The target is a HEPN domain-containing protein from Cyanobacteriota.

Target sequence: MNCQQQNLMSKATESLEAAKLLRDNQYFDYSVSRAYYTMFYLAEAFLEGEAKTFSSHTAVISAFGRDFAKLGKVPREFHRFLIDAQSLRQTGDYGKFQAISAYQANQQIENATKFLTFARDYFKEF

Starting nanobody, numbered sequentially along the chain: QVQLVESGGGLVQAGGSLRLSCAASGRTSSIKTMGWFRQAPGKERDIVAAIFKKSGATYYADSVKGRFTISRDNAKNTVYLQMNSLKPEDTAVYYCNAILGFFSSSDEGVSWGQGTQVTVSS

The predicted pose of the binder on its target:
Amino acid sequence: MNCQQQNLMSKATESLEAAKLLRDNQYFDYSVSRAYYTMFYLAEAFLEGEAKTFSSHTAVISAFGRDFAKLGKVPREFHRFLIDAQSLRQTGDYGKFQAISAYQANQQIENATKFLTFARDYFKEF
Amino acid sequence: QVQLVESGGGLVQAGGSLRLSCAASGRTSSIKTMGWFRQAPGKERDIVAAIFKKSGATYYADSVKGRFTISRDNAKNTVYLQMNSLKPEDTAVYYCNAILGFFSSSDEGVSWGQGTQVTVSS
């Protein structure tokens, strides 16, 4: 891994721990936001190896789907996790008070954990 | 380049078992991950299981956890998929893949087999 990939993996790790802390304190809206950023930083870590720059979250998510999930380099579910997490983060940021349930926060933390575990194993091979 | 040849597909009754094999040849030292994907009619190809060469870690799709087991024989450059308790919804063409390349936007870093048909009758 290069230095920027290592930085992104560290940010993903810290973001997941923040998501768990926020969930445990019943801040479910903030928890799902941190879980989203966990998976967003992972997608960026995969994409860092390409000679491209991205100027938006949508561009990162689309490129991860195109360049990794579609090609069979990662499970397609991780692209779906990222899309769903972005949608849920927007609901938590702009929706009604307490729009996010404990169940949704737990599901996002499980998804982010699965993605982070896969990414760690993937980067150990390179 | 890496060539992948699948075998072990066939017709089996629900509840039965099959063992798929994927033999890799060519520049096999470049392989980082091997895995099994499947494609049912009208569906996209999606992962079933993967195994990492260095760590030996495995990944399974939720739909096959507890029923399928991926394993490898490094001496033969071969991975296996043991499929137990087969269901009609497991009917698909099963593809072996190998990931060799680094983070490229092309398919240069991925090799695919030709596929083997698995049909599970009820």

All structures and outcomes below are model predictions, and none has been checked by experiment.

## Design 1

Problem: How does the starting nanobody respond to K54→D + I99→D + D107→E?

Solution: Computed binding drops sharply, and the model cannot place the binder reliably. Originally, K54 in CDR2 rests against target E125, I99 in CDR3 packs on target K73, and D107 only grazes the target. An acid beside E125 may be repelled, and D99 gives up a nonpolar surface.

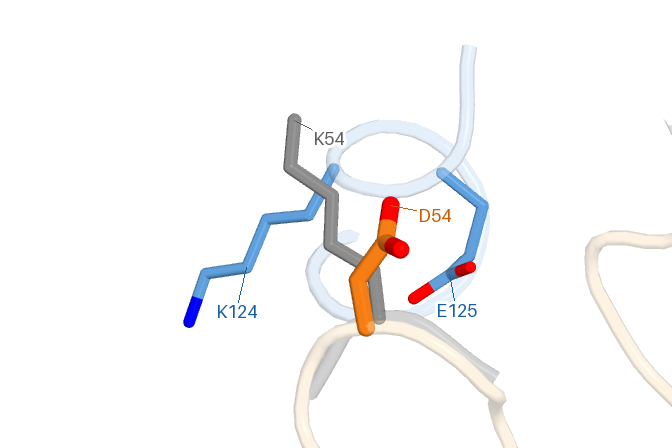
K54→D overlaid on the earlier pose near target K124 and E125, with the old side chain gray, the new one orange and target residues blue. Dashes in these pictures mark polar contacts in a single prediction; some don't hold up in repeat predictions, and the text doesn't count them.

## Design 2

Problem: What does K32→S + F52→M do to the starting design?

Solution: It is predicted to be strongly deleterious, leaving no dependable pose. K32 in CDR1 lies against target E125 and F126, and F52 in CDR2 covers target F118, D121, Y122 and E125. Serine may be too short, and methionine may miss the fit of a flat ring.

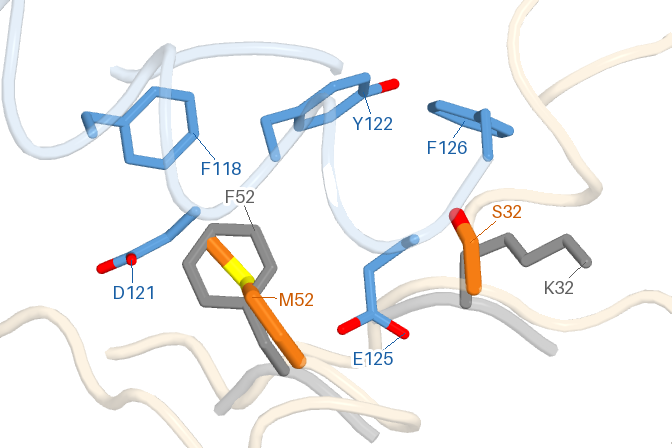
F52→M and K32→S with target F118, D121, Y122, E125 and F126.

## Design 3

Problem: How does the starting design fare with F52→Y + Y59→F + S105→T?

Solution: It is far less likely to bind, by the model, and its placement is uncertain. These small changes add a hydroxyl to the packed F52 ring and remove one from CDR2's Y59, which hydrogen-bonds to target E77. Either could matter, while S105 in CDR3 makes only glancing contact.

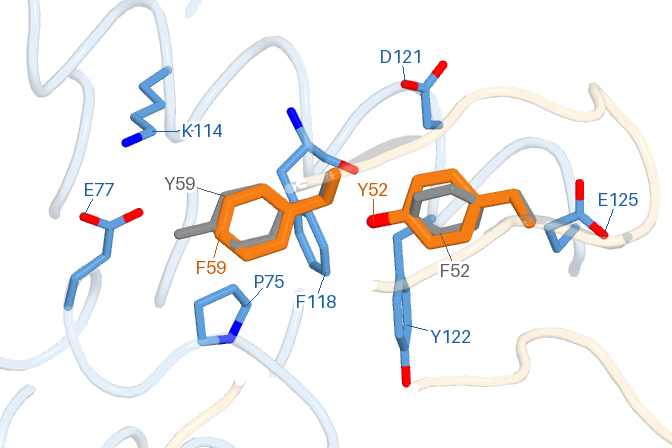
F52→Y and Y59→F overlaid on the earlier pose near target P75, E77, F118 and Y122.

## Design 4

Problem: What follows from K32→F + F52→K in the starting design?

Solution: The pair is computed to be highly unfavorable, with no convincing complex. Lysine at 52 could in principle pair with target D121 or E125, but it removes the ring against target F118 and Y122. F32 also takes away a positive charge near target E125.

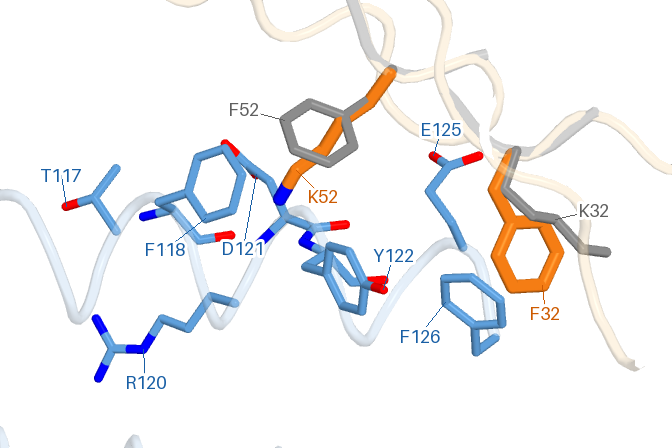
F52→K and K32→F overlaid on the earlier pose near target F118, D121, Y122, E125 and F126.

## Design 5

Problem: What is the effect of I99→R + S104→T + D107→G on the starting CDR3?

Solution: Computed binding falls steeply, and no clear pose emerges. Arginine puts a positive charge where I99 packed on target K73, a plausible source of repulsion. S104 bonds to that lysine through its backbone, which a branched threonine might distort.

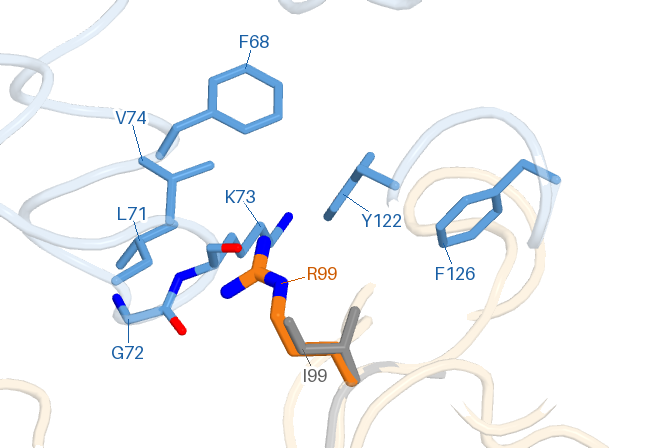
I99→R overlaid on the earlier pose near target F68, G72, K73 and Y122.

## Design 6

Problem: How does Y59→L + F103→I + S106→V compare with the starting design?

Solution: The variant is predicted to bind much more weakly, in no settled orientation. Y59 packs on target P75 and F118, F103 in CDR3 nestles among target F46, F68, Y122, F123 and F126, and the S106 backbone bonds to target K73. Losing both rings may cost packing, and leucine cannot keep Y59's bond to target E77.

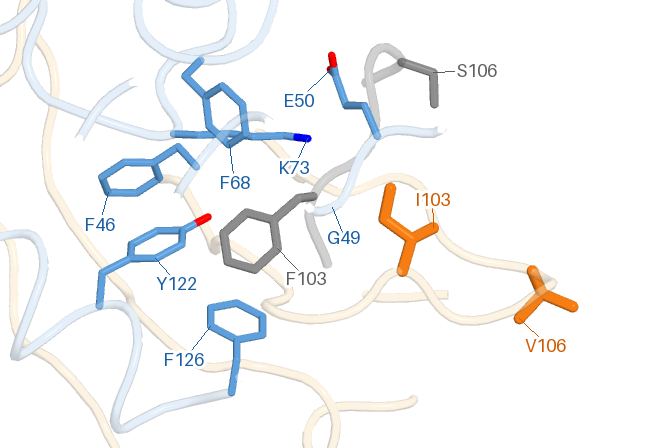
F103→I and S106→V overlaid on the earlier pose near target F46, E50, F68, K73 and Y122.

## Design 7

Problem: What happens to the starting design with K54→E + S105→Y?

Solution: Computed binding goes down a long way, and the binder adopts a different pose. K54's packing and backbone bond with target E125 disappear, and E54 finds no lasting partner. Y105 brushes target Q98 and I100, away from the original site. As in design 1, an acid near target E125 is a suspect.

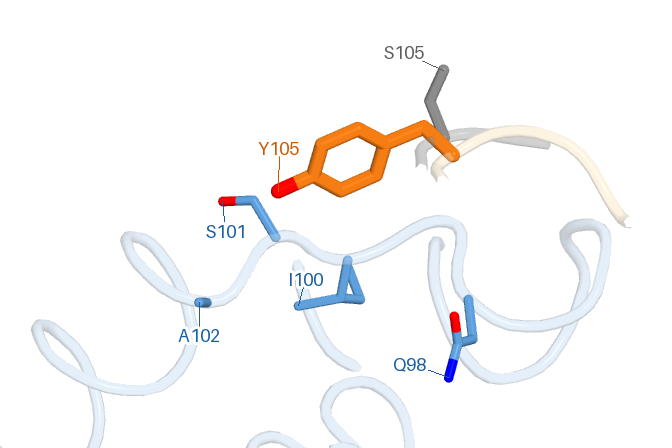
S105→Y near target Q98 and I100, with the old binder overlaid on the new pose.

## Design 8

Problem: How does the starting design take F52→Y + Y59→L + D107→I?

Solution: The set is predicted to be severely deleterious, and the binding mode is unresolved. Both CDR2 rings that meet target F118 are altered, and Y59's link to target E77 is removed. These seem likelier causes than the change at D107, which only skims target L71.

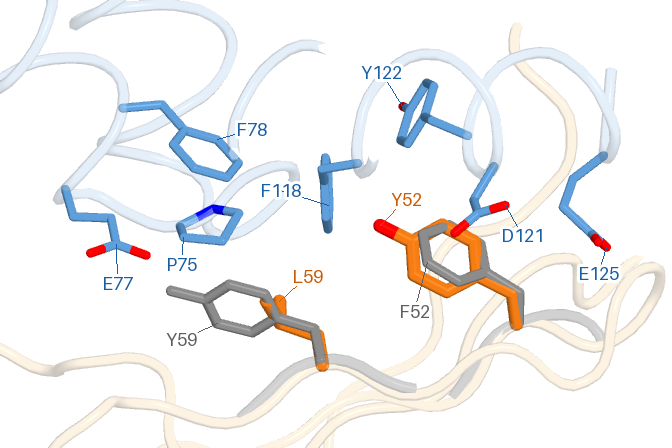
F52→Y and Y59→L overlaid on the earlier pose near target P75, E77, F118 and Y122.

## Design 9

Problem: What does Y59→R + S105→G do to the starting design?

Solution: Binding becomes much less likely, by the model, which finds no trustworthy pose. Arginine might reach target E77, but it probably replaces Y59's ring poorly against target P75 and F118. Glycine also makes CDR3 more flexible.

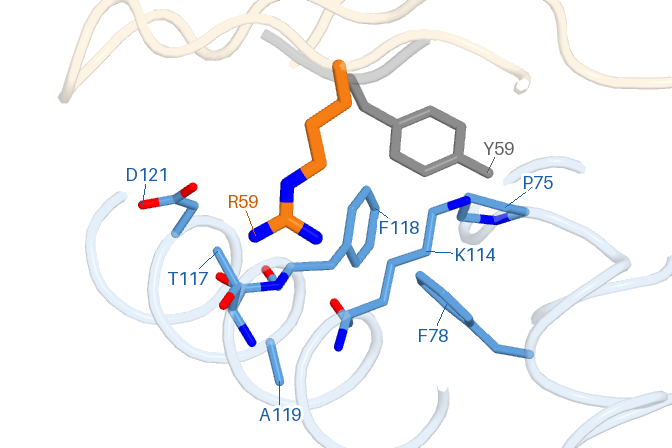
Y59→R overlaid on the earlier pose near target P75, K114 and F118.

## Design 10

Problem: What results from I99→L + S105→G in the starting design?

Solution: The pair is computed to be favorable and is carried forward. L99 keeps the packing on target K73 and also reaches target Y122, while the G105 backbone gains a hydrogen bond to target E50. Binder F103 leaves target F46, F68 and Y122, suggesting that CDR3 has rearranged. The glycine's presence here points to Y59→R as the likelier trouble in design 9.

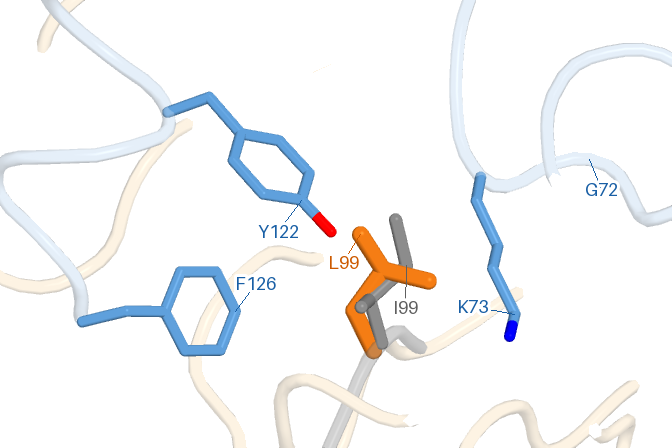
I99→L with target G72, K73, Y122 and F126.

## Design 11

Problem: Design 10 is the best design so far. How does it respond to F52→I + A57→K?

Solution: Computed binding plunges, and the pose becomes unreliable. A57 in CDR2 sits against target D121, where lysine offers an opposite charge but needs much more room. Branched I52 may also fit poorly where the ring met target F118 and Y122.

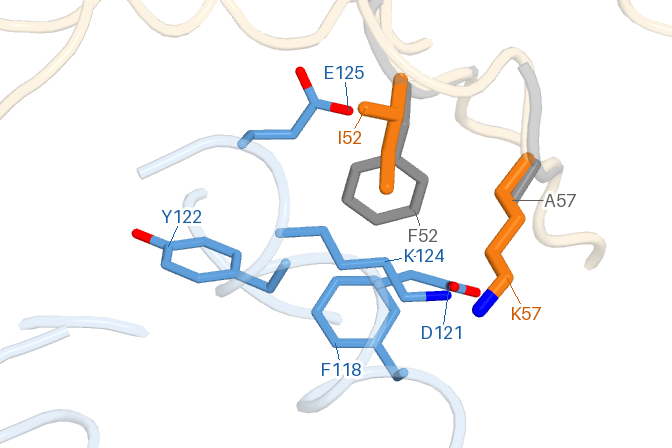
F52→I and A57→K overlaid on the earlier pose near target F118, D121, Y122 and E125.

## Design 12

Problem: What does F52→H + S55→G + G101→N do to design 10?

Solution: Far weaker binding is predicted, with no well-defined complex. Histidine puts a smaller, more polar ring against target F118 and Y122. Glycine may loosen the CDR2 turn where the S55 backbone bonds to target E125, and N101 adds bulk to CDR3 near target F126.

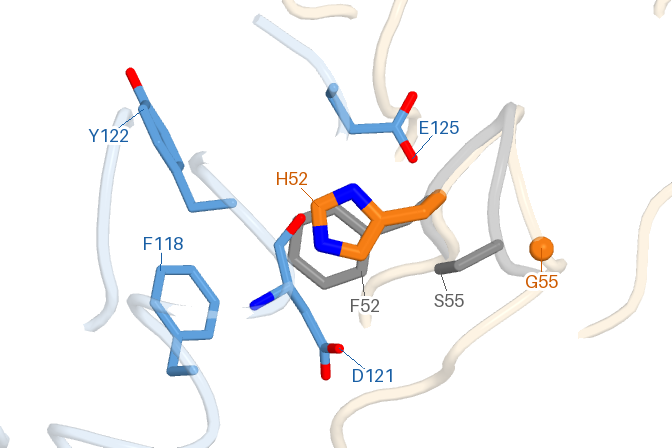
F52→H and S55→G overlaid on the earlier pose near target F118, D121, Y122 and E125.

## Design 13

Problem: How does design 10 fare with Y59→Q + G101→A + V110→L?

Solution: The combination is computed to be very unfavorable, and its docking is in doubt. Glutamine can hydrogen-bond, but it lacks the Y59 ring that lies on target P75, K114 and F118. The other substitutions enlarge CDR3 side chains, including V110 against target K73, and may contribute.

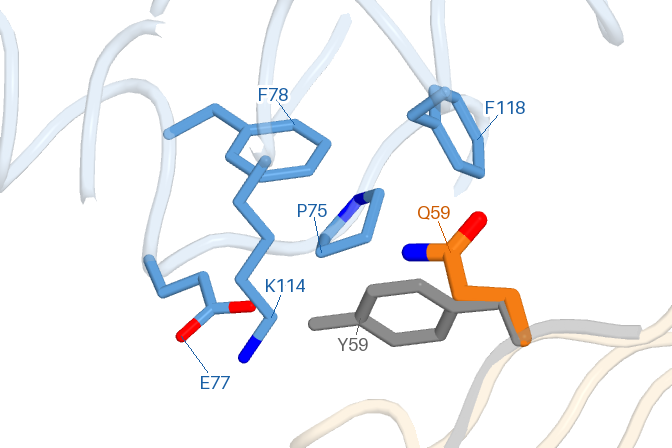
Y59→Q overlaid on the earlier pose near target P75, E77, K114 and F118.

## Design 14

Problem: What is the effect of T33→R + K53→R + S104→G on design 10?

Solution: Computed binding goes up, and these substitutions are kept. T33 in CDR1 and K53 in CDR2 only grazed target E125. Now R33 hydrogen-bonds to the backbone of target G72 and K73, and the R53 backbone bonds to target E125. Arginine's reach suits exposed backbone carbonyls. The gains apparently outweigh losing S104's packing on target F68 and binder N97's bond to target G72.

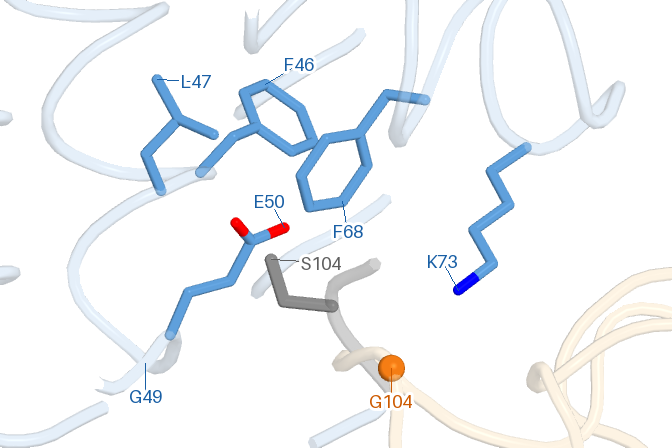
S104→G with target F46, G49, E50, F68 and K73.

## Design 15

Problem: Design 14 is the best design so far. What follows from F52→L + F103→R + E108→Q?

Solution: The variant is far less likely to bind, by the model. L52 still meets target D121 and E125 but misses F118 and Y122. R103 loses F103's packing on target G49 and its backbone bond to target K73. Q108 trades a backbone bond to target K73 for a hydrogen bond to target Y122, and binder F102 slips off target F46, Y122 and F123. The loss of aromatic packing is a plausible cause.

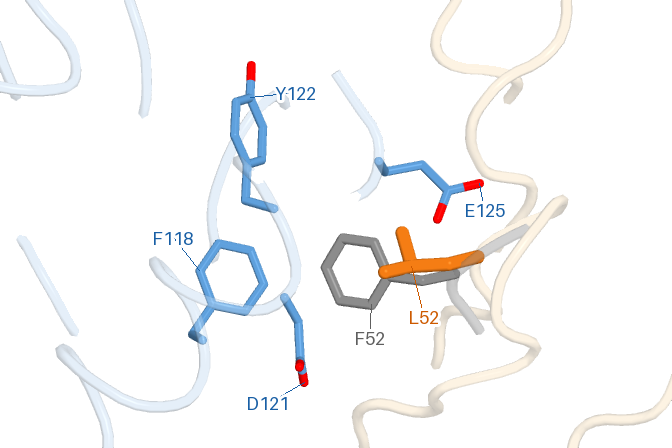
F52→L with target F118, D121, Y122 and E125.

## Design 16

Problem: How does Y59→R + L99→Y compare with design 14?

Solution: The pair is predicted to be strongly deleterious, with no credible pose. Arginine again removes the Y59 ring from target P75 and F118. Tyrosine may also be too bulky where L99 fits against target K73, Y122 and F126.

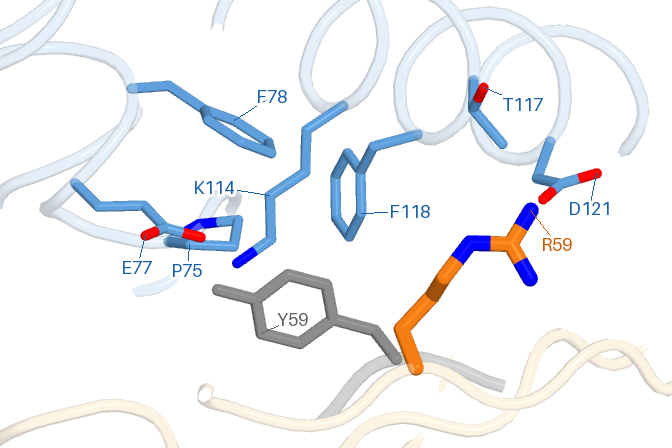
Y59→R overlaid on the earlier pose near target P75, E77, K114 and F118.

## Design 17

Problem: What does F102→N + E108→T + G109→Y, all in CDR3, do to design 14?

Solution: The variant is predicted to bind more tightly and becomes the best design so far. N102 gives up packing on target F46, Y122 and F123 and only brushes F126. T108 keeps the backbone bond to target K73, adds another hydrogen bond to it, and packs on target K73 and F126. Binder S106 gains a bond to the target G49 backbone and packs on target E50.

These gains seem to offset the lost ring and the lost backbone bonds from binder R53 and F103 to target E125 and K73. Y109 hardly meets the target, so contacts do not explain its role.

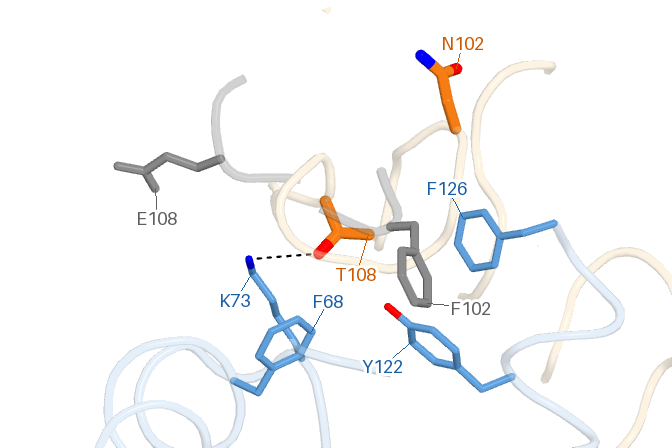
F102→N and E108→T near target F68, K73, Y122 and F126, with the old binder overlaid on the new pose.

## Design 18

Problem: How does design 17 respond to S55→G + Y59→F + S106→D?

Solution: Computed binding goes down. G55 loses the backbone bond to target E125, and F59 keeps its packing on target P75 and F118 but cannot bond to target E77. S106 had hydrogen-bonded to the backbone of target E48, G49 and E50, whereas D106 only grazes G49, perhaps repelled by the neighboring acids. Binder L99 also leaves target F126.

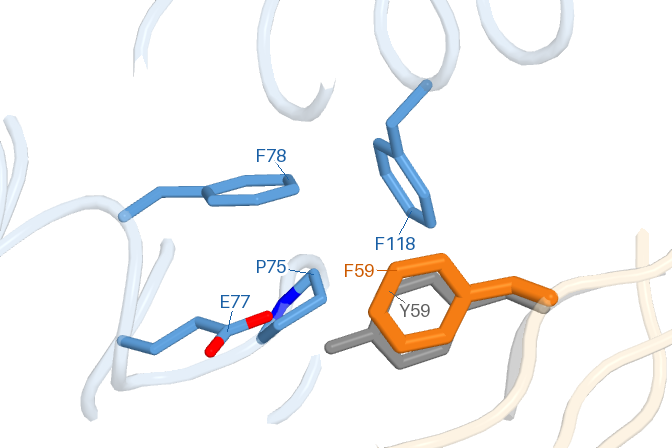
Y59→F with target P75, E77, F78 and F118.

## What the target wants

Design 17 is the best overall, with a confidently modelled interface and much stronger predicted binding than the start. It carries T33→R + K53→R + I99→L + F102→N + S104→G + S105→G + E108→T + G109→Y.

Final sequence: QVQLVESGGGLVQAGGSLRLSCAASGRTSSIKRMGWFRQAPGKERDIVAAIFRKSGATYYADSVKGRFTISRDNAKNTVYLQMNSLKPEDTAVYYCNALLGNFGGSDTYVSWGQGTQVTVSS

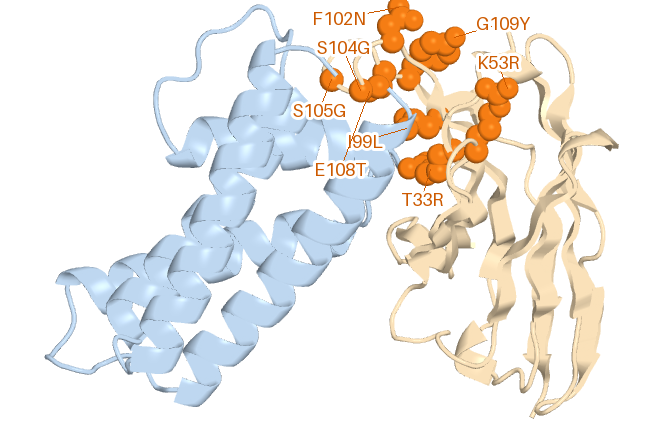
The final complex, with the target pale blue, the binder pale orange and side chains that differ from the start as orange spheres.

Substitutions always came in groups, so individual preferences are inferences. The predictions favor keeping CDR2's aromatic pair: F52 against target F118 and Y122, and Y59 against target P75 and F118 with its hydroxyl on E77. Every design that altered either fared worse. Binder K32, K54 and S55 hold target E125 throughout the start and final designs, and framework F37, E44, D46, I47 and W112 cover the target's G72 to R76 stretch in both.

Around target G72 and K73, the predictions favor a long hydrogen-bond donor at binder position 33, a medium-sized aliphatic residue at 99 and a small hydroxyl residue at 108. They also favor glycines at binder 104 and 105, and a small neutral serine at 106 against the target's E48 to E50 loop. A ring at binder 102 appears dispensable when CDR3 gains other contacts. The choices to avoid are replacing binder F52 or Y59, acids at 54 or 106, and charged or bulky residues at 99.